# Tuning a nanobody against the ribosomal protein bL21

The patch of target we'll be looking at is mostly greasy. Several neighbouring strands form a surface of aliphatic and aromatic side chains, with a few polar groups among them, and a short loop makes up one edge. The target is bL21, a protein of the large ribosomal subunit, here from a Candidatus Paceibacterota bacterium. The binder is a nanobody, a single antibody domain.

The target sequence: MSKTSSLFAVIQLAGKQFLVEEEMSLIVPRLSGKEGEKFVIPDVLLVKSDTVCSVGTPTVTGASVSALLAKQQKAKKIRVATYKAKSRHRRVLGHRQPESVITIEKISLSKQ

The starting nanobody: EVQLVESGGGLVQAGGSLRLSCVASGIFDEDTLTAWYRQPPGNERDWVATIFRDFTFYADSVKGRFTVSRDNAKNTLYLQMNSLEPEDTATYYCWDNDRQIWGQGTLVTVSS

Residue numbers simply count along each chain as shown, so they are not a standard antibody scheme.

On the target, the strands contribute F8, V10, Q17, F18, L19, L45, L46, K48, C53 and V55, and the loop contributes G56, T57 and P58. In the starting design, the binder's second CDR covered the strands. F52 lay against V10, Q17 and L19, F55 against L19, and F57 against L46 and K48, while the side chain of R53 hydrogen-bonded to the backbone of Q17. The third CDR took the loop: W95 sat on T57, and N97 and Q100 met P58. Framework residues Y37, W47 and W102 filled in around T57, C53 and V55.

Every effect I report rests on how a structure prediction model rated the interface; the structures are computed too, and nothing was measured. Each round compared a variant with the best design so far, which I'll call the parent.

## Round 1: F57Y

Let's talk about F57Y. It was predicted to hurt binding to the target badly. In the parent, the binder's F57 rested on the target's L46 and on K48. Tyrosine kept the ring but added a hydroxyl, and the model could no longer place the complex reliably. Perhaps that polar group sat poorly beside leucine. The parent stayed.

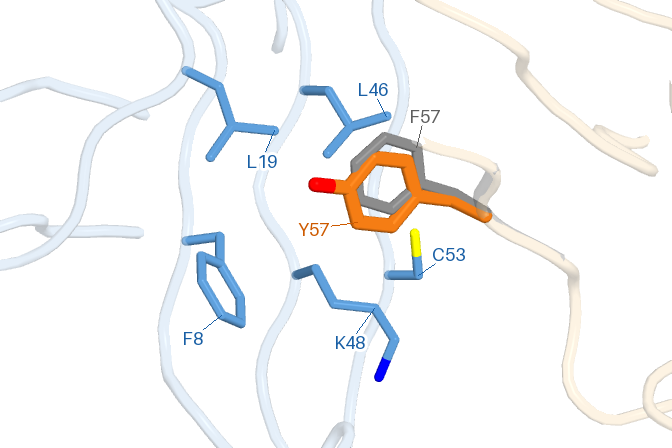
Close-up of F57Y laid onto the earlier design's pose, with the old side chain in gray, the new one in orange, and target residues F8, L19, L46, K48 and C53 in blue. Throughout, dashed lines are the polar contacts of just the one model drawn; a bond that most other predictions lack is treated as absent in the text.

## Round 2: L33I

Owing to L33I, the complex weakened greatly, according to the model. The binder's L33, in the first CDR, had only brushed the target's V10, L45 and L46. Isoleucine is just as greasy and the same size, yet no trustworthy placement came back. The contacts don't explain so large a loss. The parent was kept.

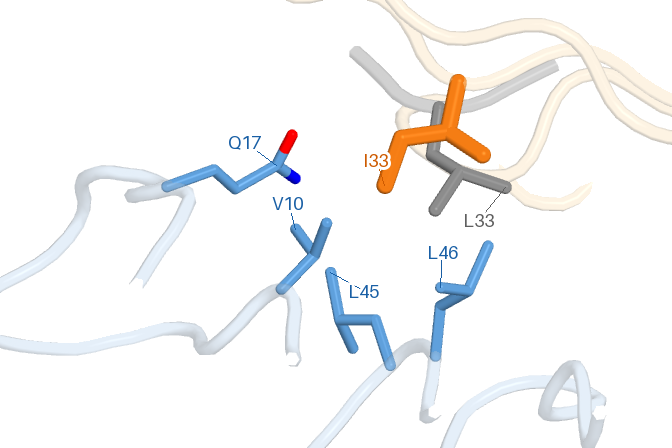
Close-up of L33I beside target residues V10, Q17, L45 and L46.

## Round 3: L33F/F57L

Picture the L33F/F57L variant, modelled in complex with the target: it was seemingly a far weaker binder. The mutations put a larger ring at 33, near the target's V10, L45 and L46, and a smaller aliphatic chain at 57, by L46 and K48. The model had no dependable pose to offer. Crowding at 33 is one possible reason, but the pair can't be separated. The parent held.

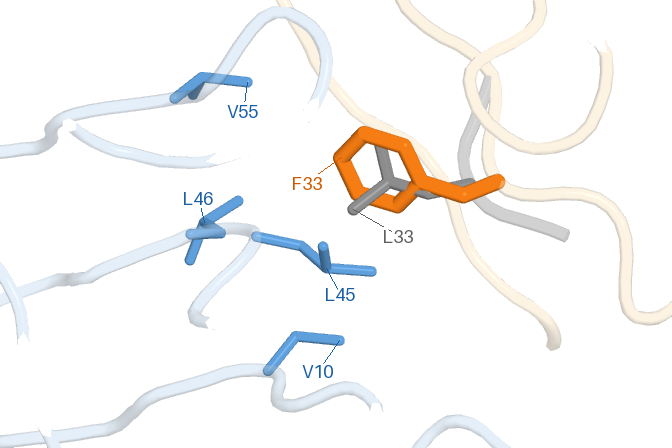
Close-up of L33F from the L33F/F57L variant, laid onto the earlier design's pose near target residues V10, L45, L46 and V55.

## Round 4: D31E/F57L

We tried D31E/F57L; binding to the target dropped sharply, per model. The binder's D31 had sat loosely near the target's Q17, and glutamate kept its charge on a slightly longer chain. F57 again gave up its ring over L46 and K48. The interface could not be placed with any certainty, and nothing in the contacts says which mutation was to blame. The parent carried on.

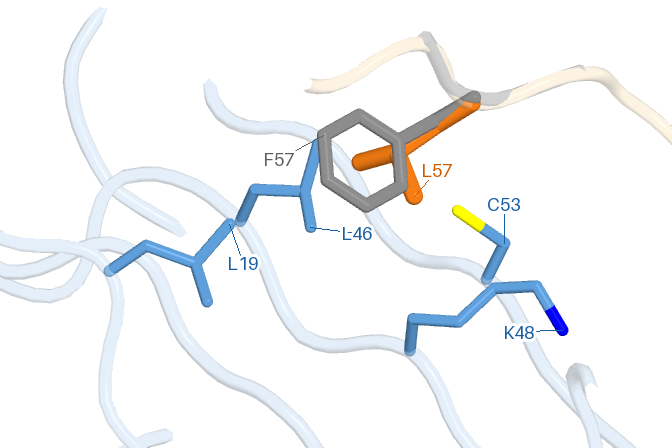
Close-up of F57L from the D31E/F57L variant, laid onto the earlier design's pose near target residues L19, L46, K48 and C53.

## Round 5: N97Q

The N97Q variant was scored against the parent, and its predicted binding was judged far worse. The side chain of N97 had hydrogen-bonded to the backbone of the target's P58 while also resting against that proline. Glutamine has the same amide on a longer chain, so the group may no longer have sat where the bond needed it. The model lost its grip on the pose, and the parent stayed.

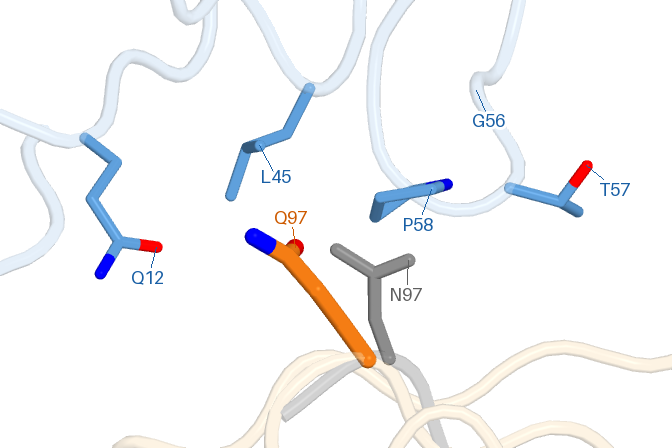
Close-up of N97Q laid onto the earlier design's pose, with target residues Q12, L45, G56, T57 and P58.

## Round 6: F52Y/F55T

Let's talk about F52Y/F55T. Together these mutations were predicted to do binding serious harm. F52 had covered the target's V10, Q17 and L19, with F55 beside it on L19. Tyrosine brought a hydroxyl to the first site, and threonine left much less greasy surface at the second. Either could have cost the interface its reliable pose. The parent was unchanged.

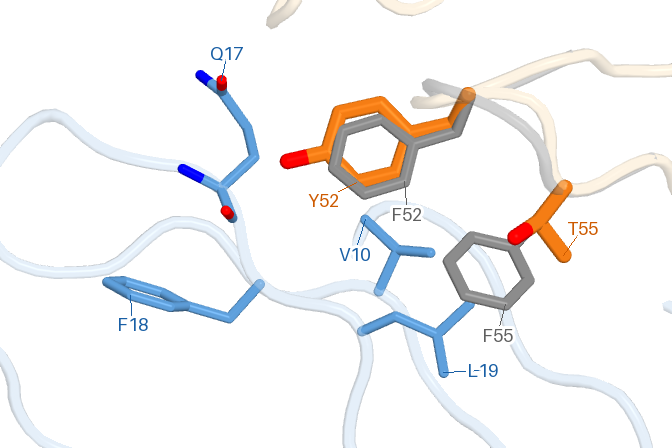
Close-up of F52Y/F55T laid onto the earlier design's pose, with target residues V10, Q17, F18 and L19.

## Round 7: T50Y/R53S/D98L

Owing to T50Y/R53S/D98L, the modelled complex weakened greatly. T50 had touched the target's L46, R53 had hydrogen-bonded through its side chain to the backbone of Q17, and D98 had hovered near Q17. Serine is much shorter than arginine and may not have reached that backbone. With three mutations at once and no pose to trust, that is only a guess. The parent went forward.

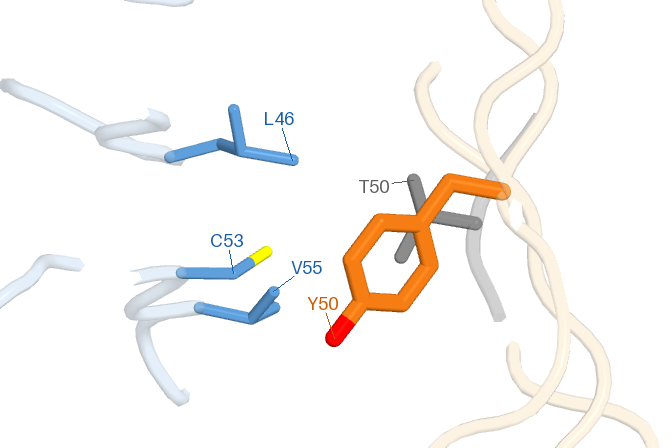
Close-up of T50Y from the T50Y/R53S/D98L variant, near target residues L46, C53 and V55.

## Round 8: L33Y/W95I

Here is the L33Y/W95I variant, modelled in complex with the target: seemingly a much weaker binder. It placed a polar-tipped ring at 33, by the target's V10, L45 and L46. It also took away the broad tryptophan that had lain on T57. Isoleucine is smaller and would cover less of that loop, which may have mattered. No secure placement emerged, and the two effects stayed tangled. The parent remained.

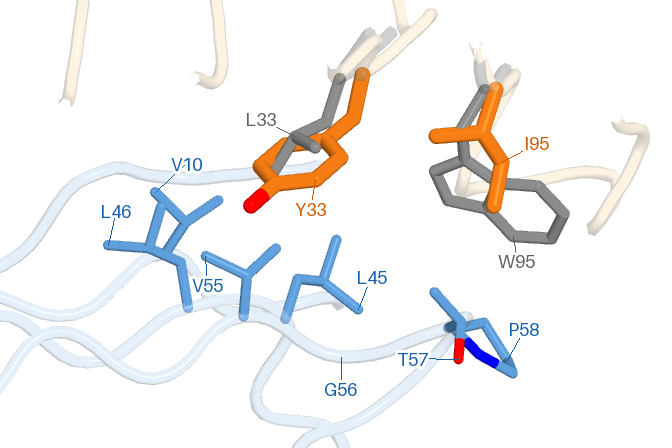
Close-up of L33Y/W95I laid onto the earlier design's pose, with target residues V10, L45, L46, V55, G56, T57 and P58.

## Round 9: R53W

We tried R53W; binding to the target fell a long way, per model. This mutation stood alone. It removed arginine's positive charge and the side chain that had bonded to the backbone of the target's Q17, and put a bulky aromatic in its place. Losing that hydrogen bond is the likeliest reason, though the new pose was too uncertain to check. The parent stood.

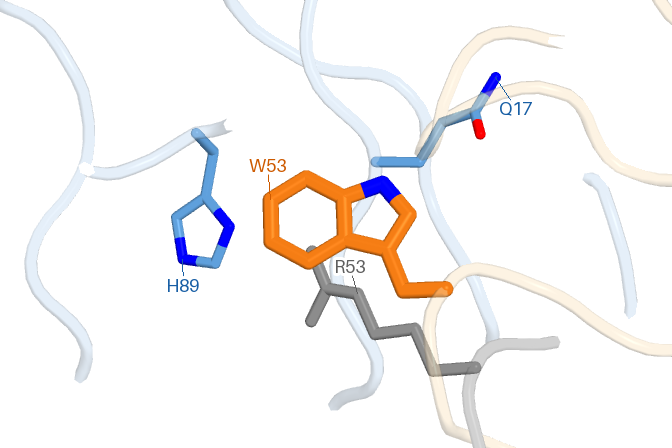
Close-up of R53W near target residues Q17 and H89.

## Round 10: T32V/F55M

The T32V/F55M variant was scored against the parent, and its predicted binding was judged better. T32 had made no lasting contact, and V32 now grazed the target's Q17. F55 had rested on L19, while M55 only skimmed F8. The clearer gains came from the neighbours: the binder's L33 settled on the target's L46, and F57 reached F8. Slimmer, more flexible methionine may have let them settle, but the pair was never split. This variant became the parent.

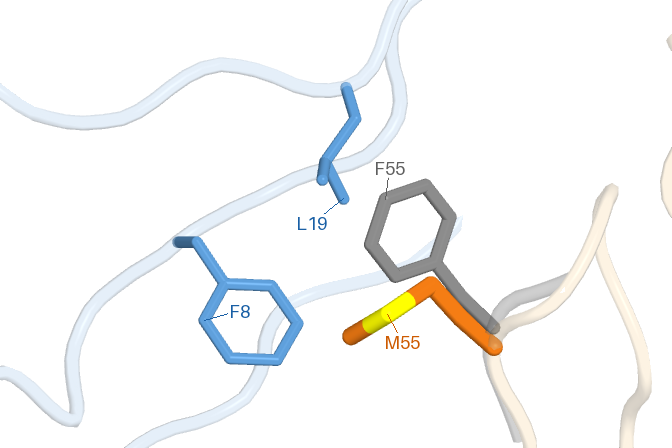
Close-up of F55M from the T32V/F55M variant, near target residues F8 and L19.

## Round 11: F57L

Let's talk about F57L, now on its own. It was predicted to help binding by a large margin. In the new parent, F57 had touched the target's F8, L46, K48 and C53. L57 kept all but C53, and the binder's L33 let go of the target's L45. The contact list got shorter, so it doesn't explain the gain. The same mutation had featured in two failed pairs, but with other partners and in an older parent. This variant was carried forward.

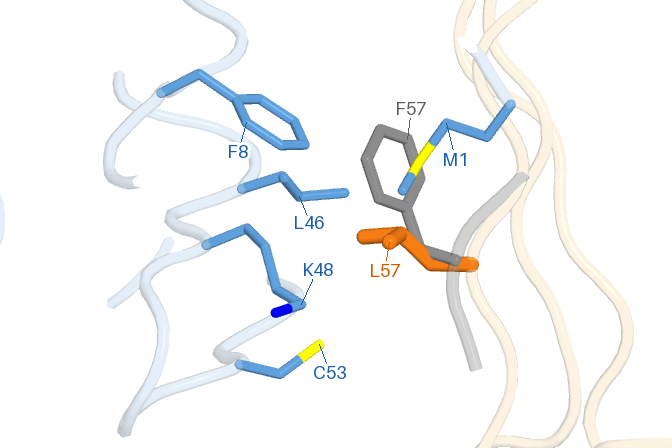
Close-up of F57L near target residues M1, F8, L46, K48 and C53.

## Round 12: D31Y/W95A/N97L

Owing to D31Y/W95A/N97L, the complex weakened greatly, by the model's reckoning. W95 had covered the target's T57 and P58, and N97 had bonded through its side chain to the backbone of P58. Alanine offers little surface, and leucine's side chain cannot hydrogen-bond at all. Those losses probably loosened the hold on the loop, though D31Y came along too. No believable pose was left, and the parent stayed.

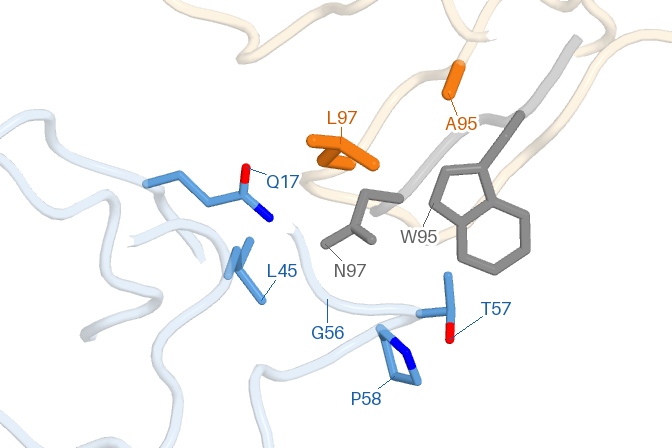
Close-up of W95A and N97L from the D31Y/W95A/N97L variant, with target residues Q17, L45, G56, T57 and P58.

## Round 13: M55F/L57F

Now the M55F/L57F variant, modelled in complex with the target: seemingly a weaker binder. Both sites went back to phenylalanine. M55 had by now spread over the target's F8, L19 and L46, whereas F55 kept only L19. F57 held F8 and L46 but gave up K48. The binder's L33 regained the target's L45, which evidently didn't make up the difference. The smaller contact area at 55 may be part of the reason. The parent was kept.

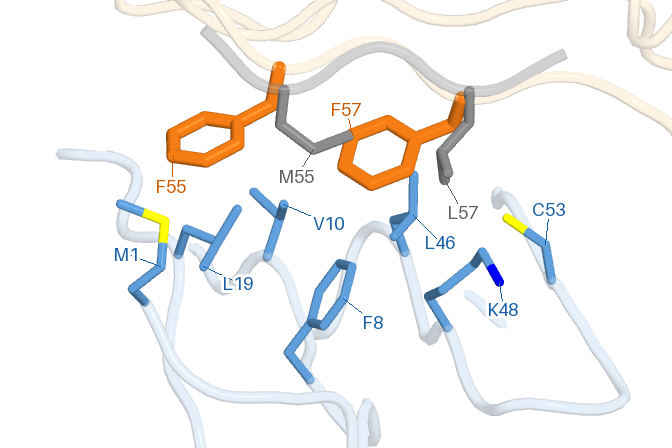
Close-up of M55F/L57F with target residues M1, F8, V10, L19, L46, K48 and C53.

## Round 14: L33K

We tried L33K; binding to the target dropped steeply, per model. By this stage the binder's L33 lay on the target's V10 and L46, and its backbone hydrogen-bonded to Q17. Lysine put a positive charge among those greasy side chains, a poor match that probably accounts for the loss of any dependable pose. The parent survived.

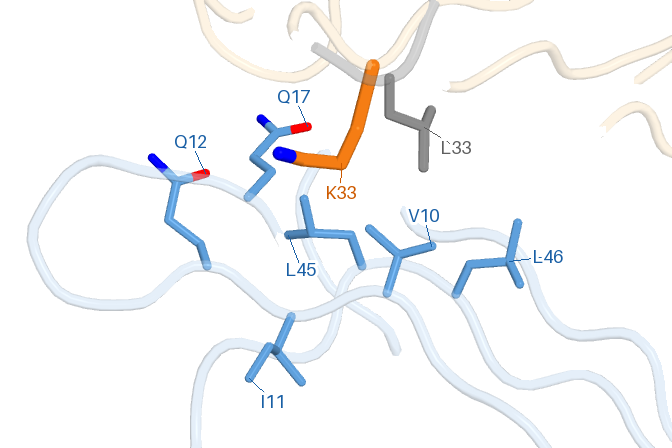
Close-up of L33K laid onto the earlier design's pose, with target residues V10, I11, Q12, Q17, L45 and L46.

## Round 15: F28I/L33I/T34H

The F28I/L33I/T34H variant was scored against the parent, and its predicted binding was judged better. Positions 28 and 34 had no steady contact with the target before or after. I33 kept its backbone hydrogen bond to Q17, stayed on V10 and L46, and added L45, while V32 settled on Q17. The fuller greasy contact at 33 may have helped. Still, L33I alone had failed in the starting design, so the credit belongs to the set. This became the parent.

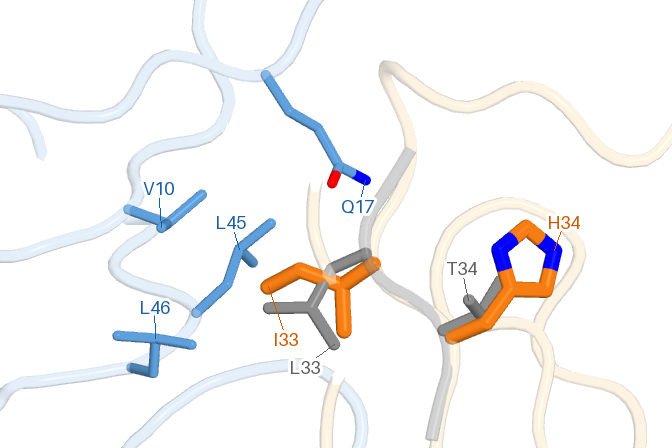
Close-up of L33I and T34H from the F28I/L33I/T34H variant, with target residues V10, Q17, L45 and L46.

## Round 16: I33L/F52L

Let's talk about I33L/F52L. It was predicted to hurt binding badly. L33 kept its backbone bond to the target's Q17 and its hold on L46, but lost V10 and L45. At 52, phenylalanine had spanned V10, Q17, F18 and L19, and leucine held only V10. V32, M55 and W95 each lost a contact as well, and L57 gained only F8. The smaller side chain at 52 probably uncovered too much, though two mutations were in play. The parent stayed.

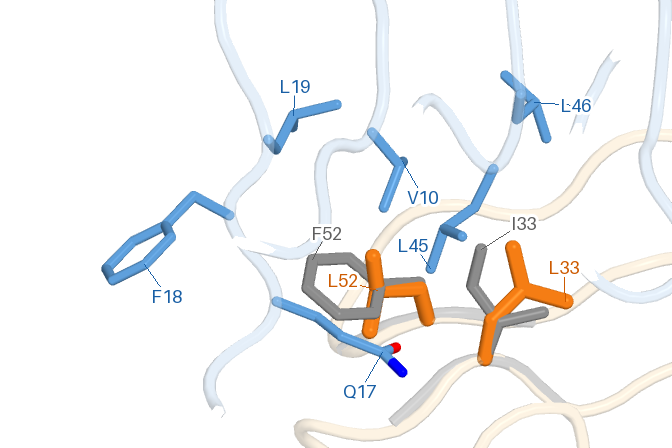
Close-up of I33L/F52L with target residues V10, Q17, F18, L19, L45 and L46.

## Round 17: F52L

Owing to F52L alone, the modelled complex again weakened greatly. Leucine kept V10 and lost the target's Q17, F18 and L19. Nearby, V32 slipped off Q17 and M55 came away from L19. With no second mutation to share the blame, the loss traces to position 52, where leucine seems too small to do the ring's job. The parent continued.

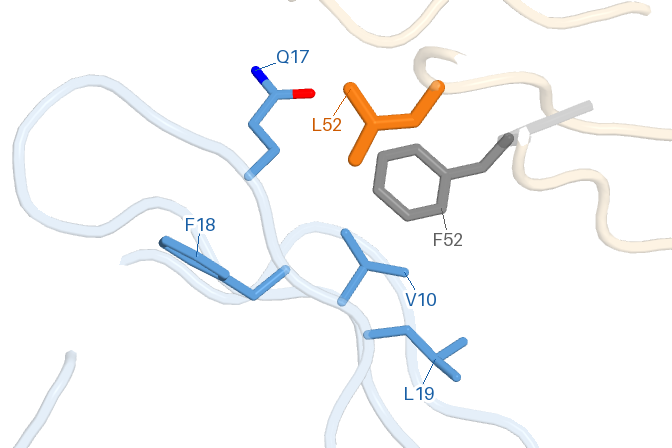
Close-up of F52L with target residues V10, Q17, F18 and L19.

## Round 18: I33R/F52I/L57V

Consider the I33R/F52I/L57V variant, modelled in complex with the target: seemingly a far weaker binder. Arginine brought charge to the greasy site by V10, L45 and L46. Isoleucine replaced the ring at 52, and valine shortened the side chain over L46 and K48. The charge and the missing ring are both plausible culprits, but the model settled on no firm pose and the three can't be told apart. The parent remained.

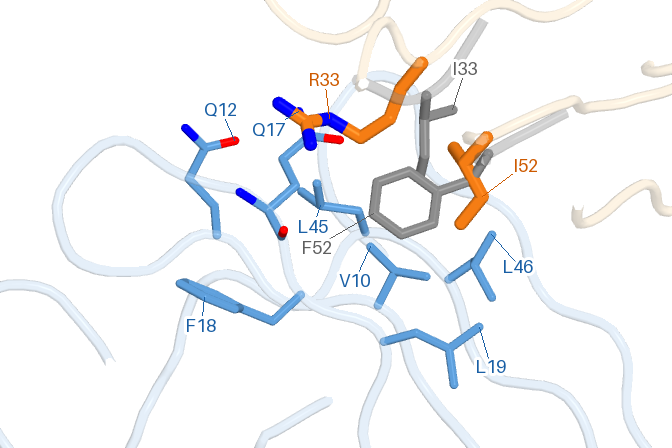
Close-up of I33R and F52I from the I33R/F52I/L57V variant, laid onto the earlier design's pose with target residues V10, Q12, Q17, F18, L19, L45 and L46.

## Round 19: T50V/L57I

We tried T50V/L57I; binding to the target held about steady, per model. V50 sat more firmly on the target's L46 and V55 than T50 had, and I57 kept L46 and K48 while adding C53. N97 gained a hydrogen bond to Q17, but M55 lost L46. Those gains and losses may have roughly cancelled. The parent was not replaced.

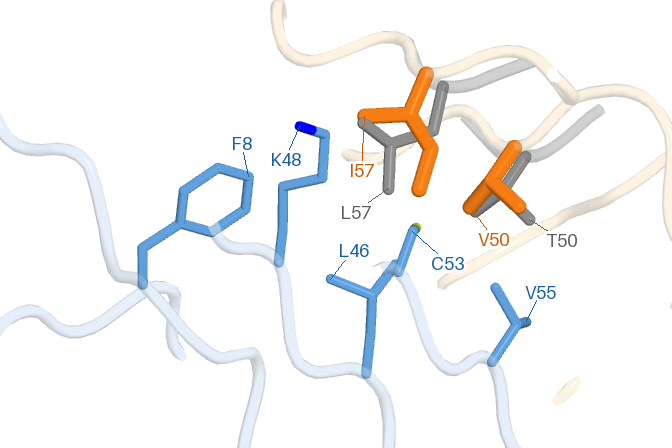
Close-up of T50V/L57I with target residues F8, L46, K48, C53 and V55.

## Where the design ended up

The overall best was the variant from round 15, which carried F28I, T32V, L33I, T34H, F55M and F57L. Its binding was predicted to be far better than the starting design's, and the model was confident of its interface.

The best design: EVQLVESGGGLVQAGGSLRLSCVASGIIDEDVIHAWYRQPPGNERDWVATIFRDMTLYADSVKGRFTVSRDNAKNTLYLQMNSLEPEDTATYYCWDNDRQIWGQGTLVTVSS

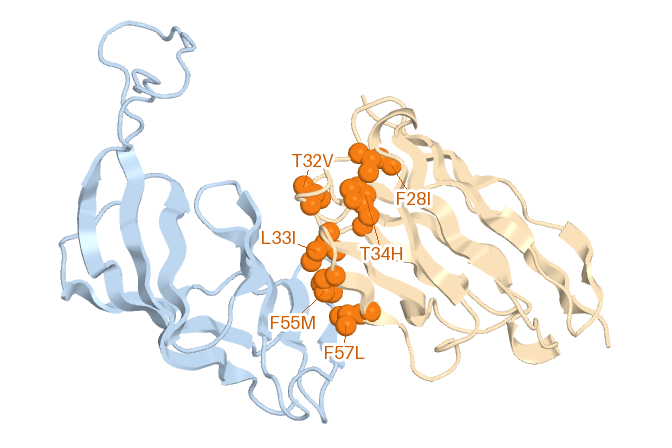
The whole complex, with the target in pale blue, the binder in pale orange, and the side chains that differ from the start shown as orange spheres.

## What this target wants from a binder

The predictions favored a greasy centre. Position 52 wanted phenylalanine, spread over the target's V10, Q17, F18 and L19; leucine alone failed there, and tyrosine and isoleucine failed in company. Position 33 wanted an uncharged aliphatic side chain against V10, L45 and L46. Lysine failed alone, and arginine, phenylalanine and tyrosine failed alongside other mutations. The choice between leucine and isoleucine depended on the background.

At 57, over L46 and K48, leucine was favored over phenylalanine once V32 and M55 were in place. Isoleucine looked as good when paired with T50V, and tyrosine failed in the starting design. Methionine at 55 and valine at 32 looked useful, but they arrived together and were never tested apart.

On the loop, N97 was favored for its side-chain bond to the backbone of P58, and even glutamine was a poor substitute. W95 covered T57 and P58, and its smaller replacements failed, always with other mutations. R53 mattered in the starting design, where tryptophan alone was costly, but it is not among the best design's steady contacts, so its later role is unclear. Y37, W47, Q100 and W102 also touched the target and were never varied.

What the predictions warned against was charge at 33, a smaller side chain at 52, and any change to the amide at 97. Whether the best design truly binds is a question for the bench.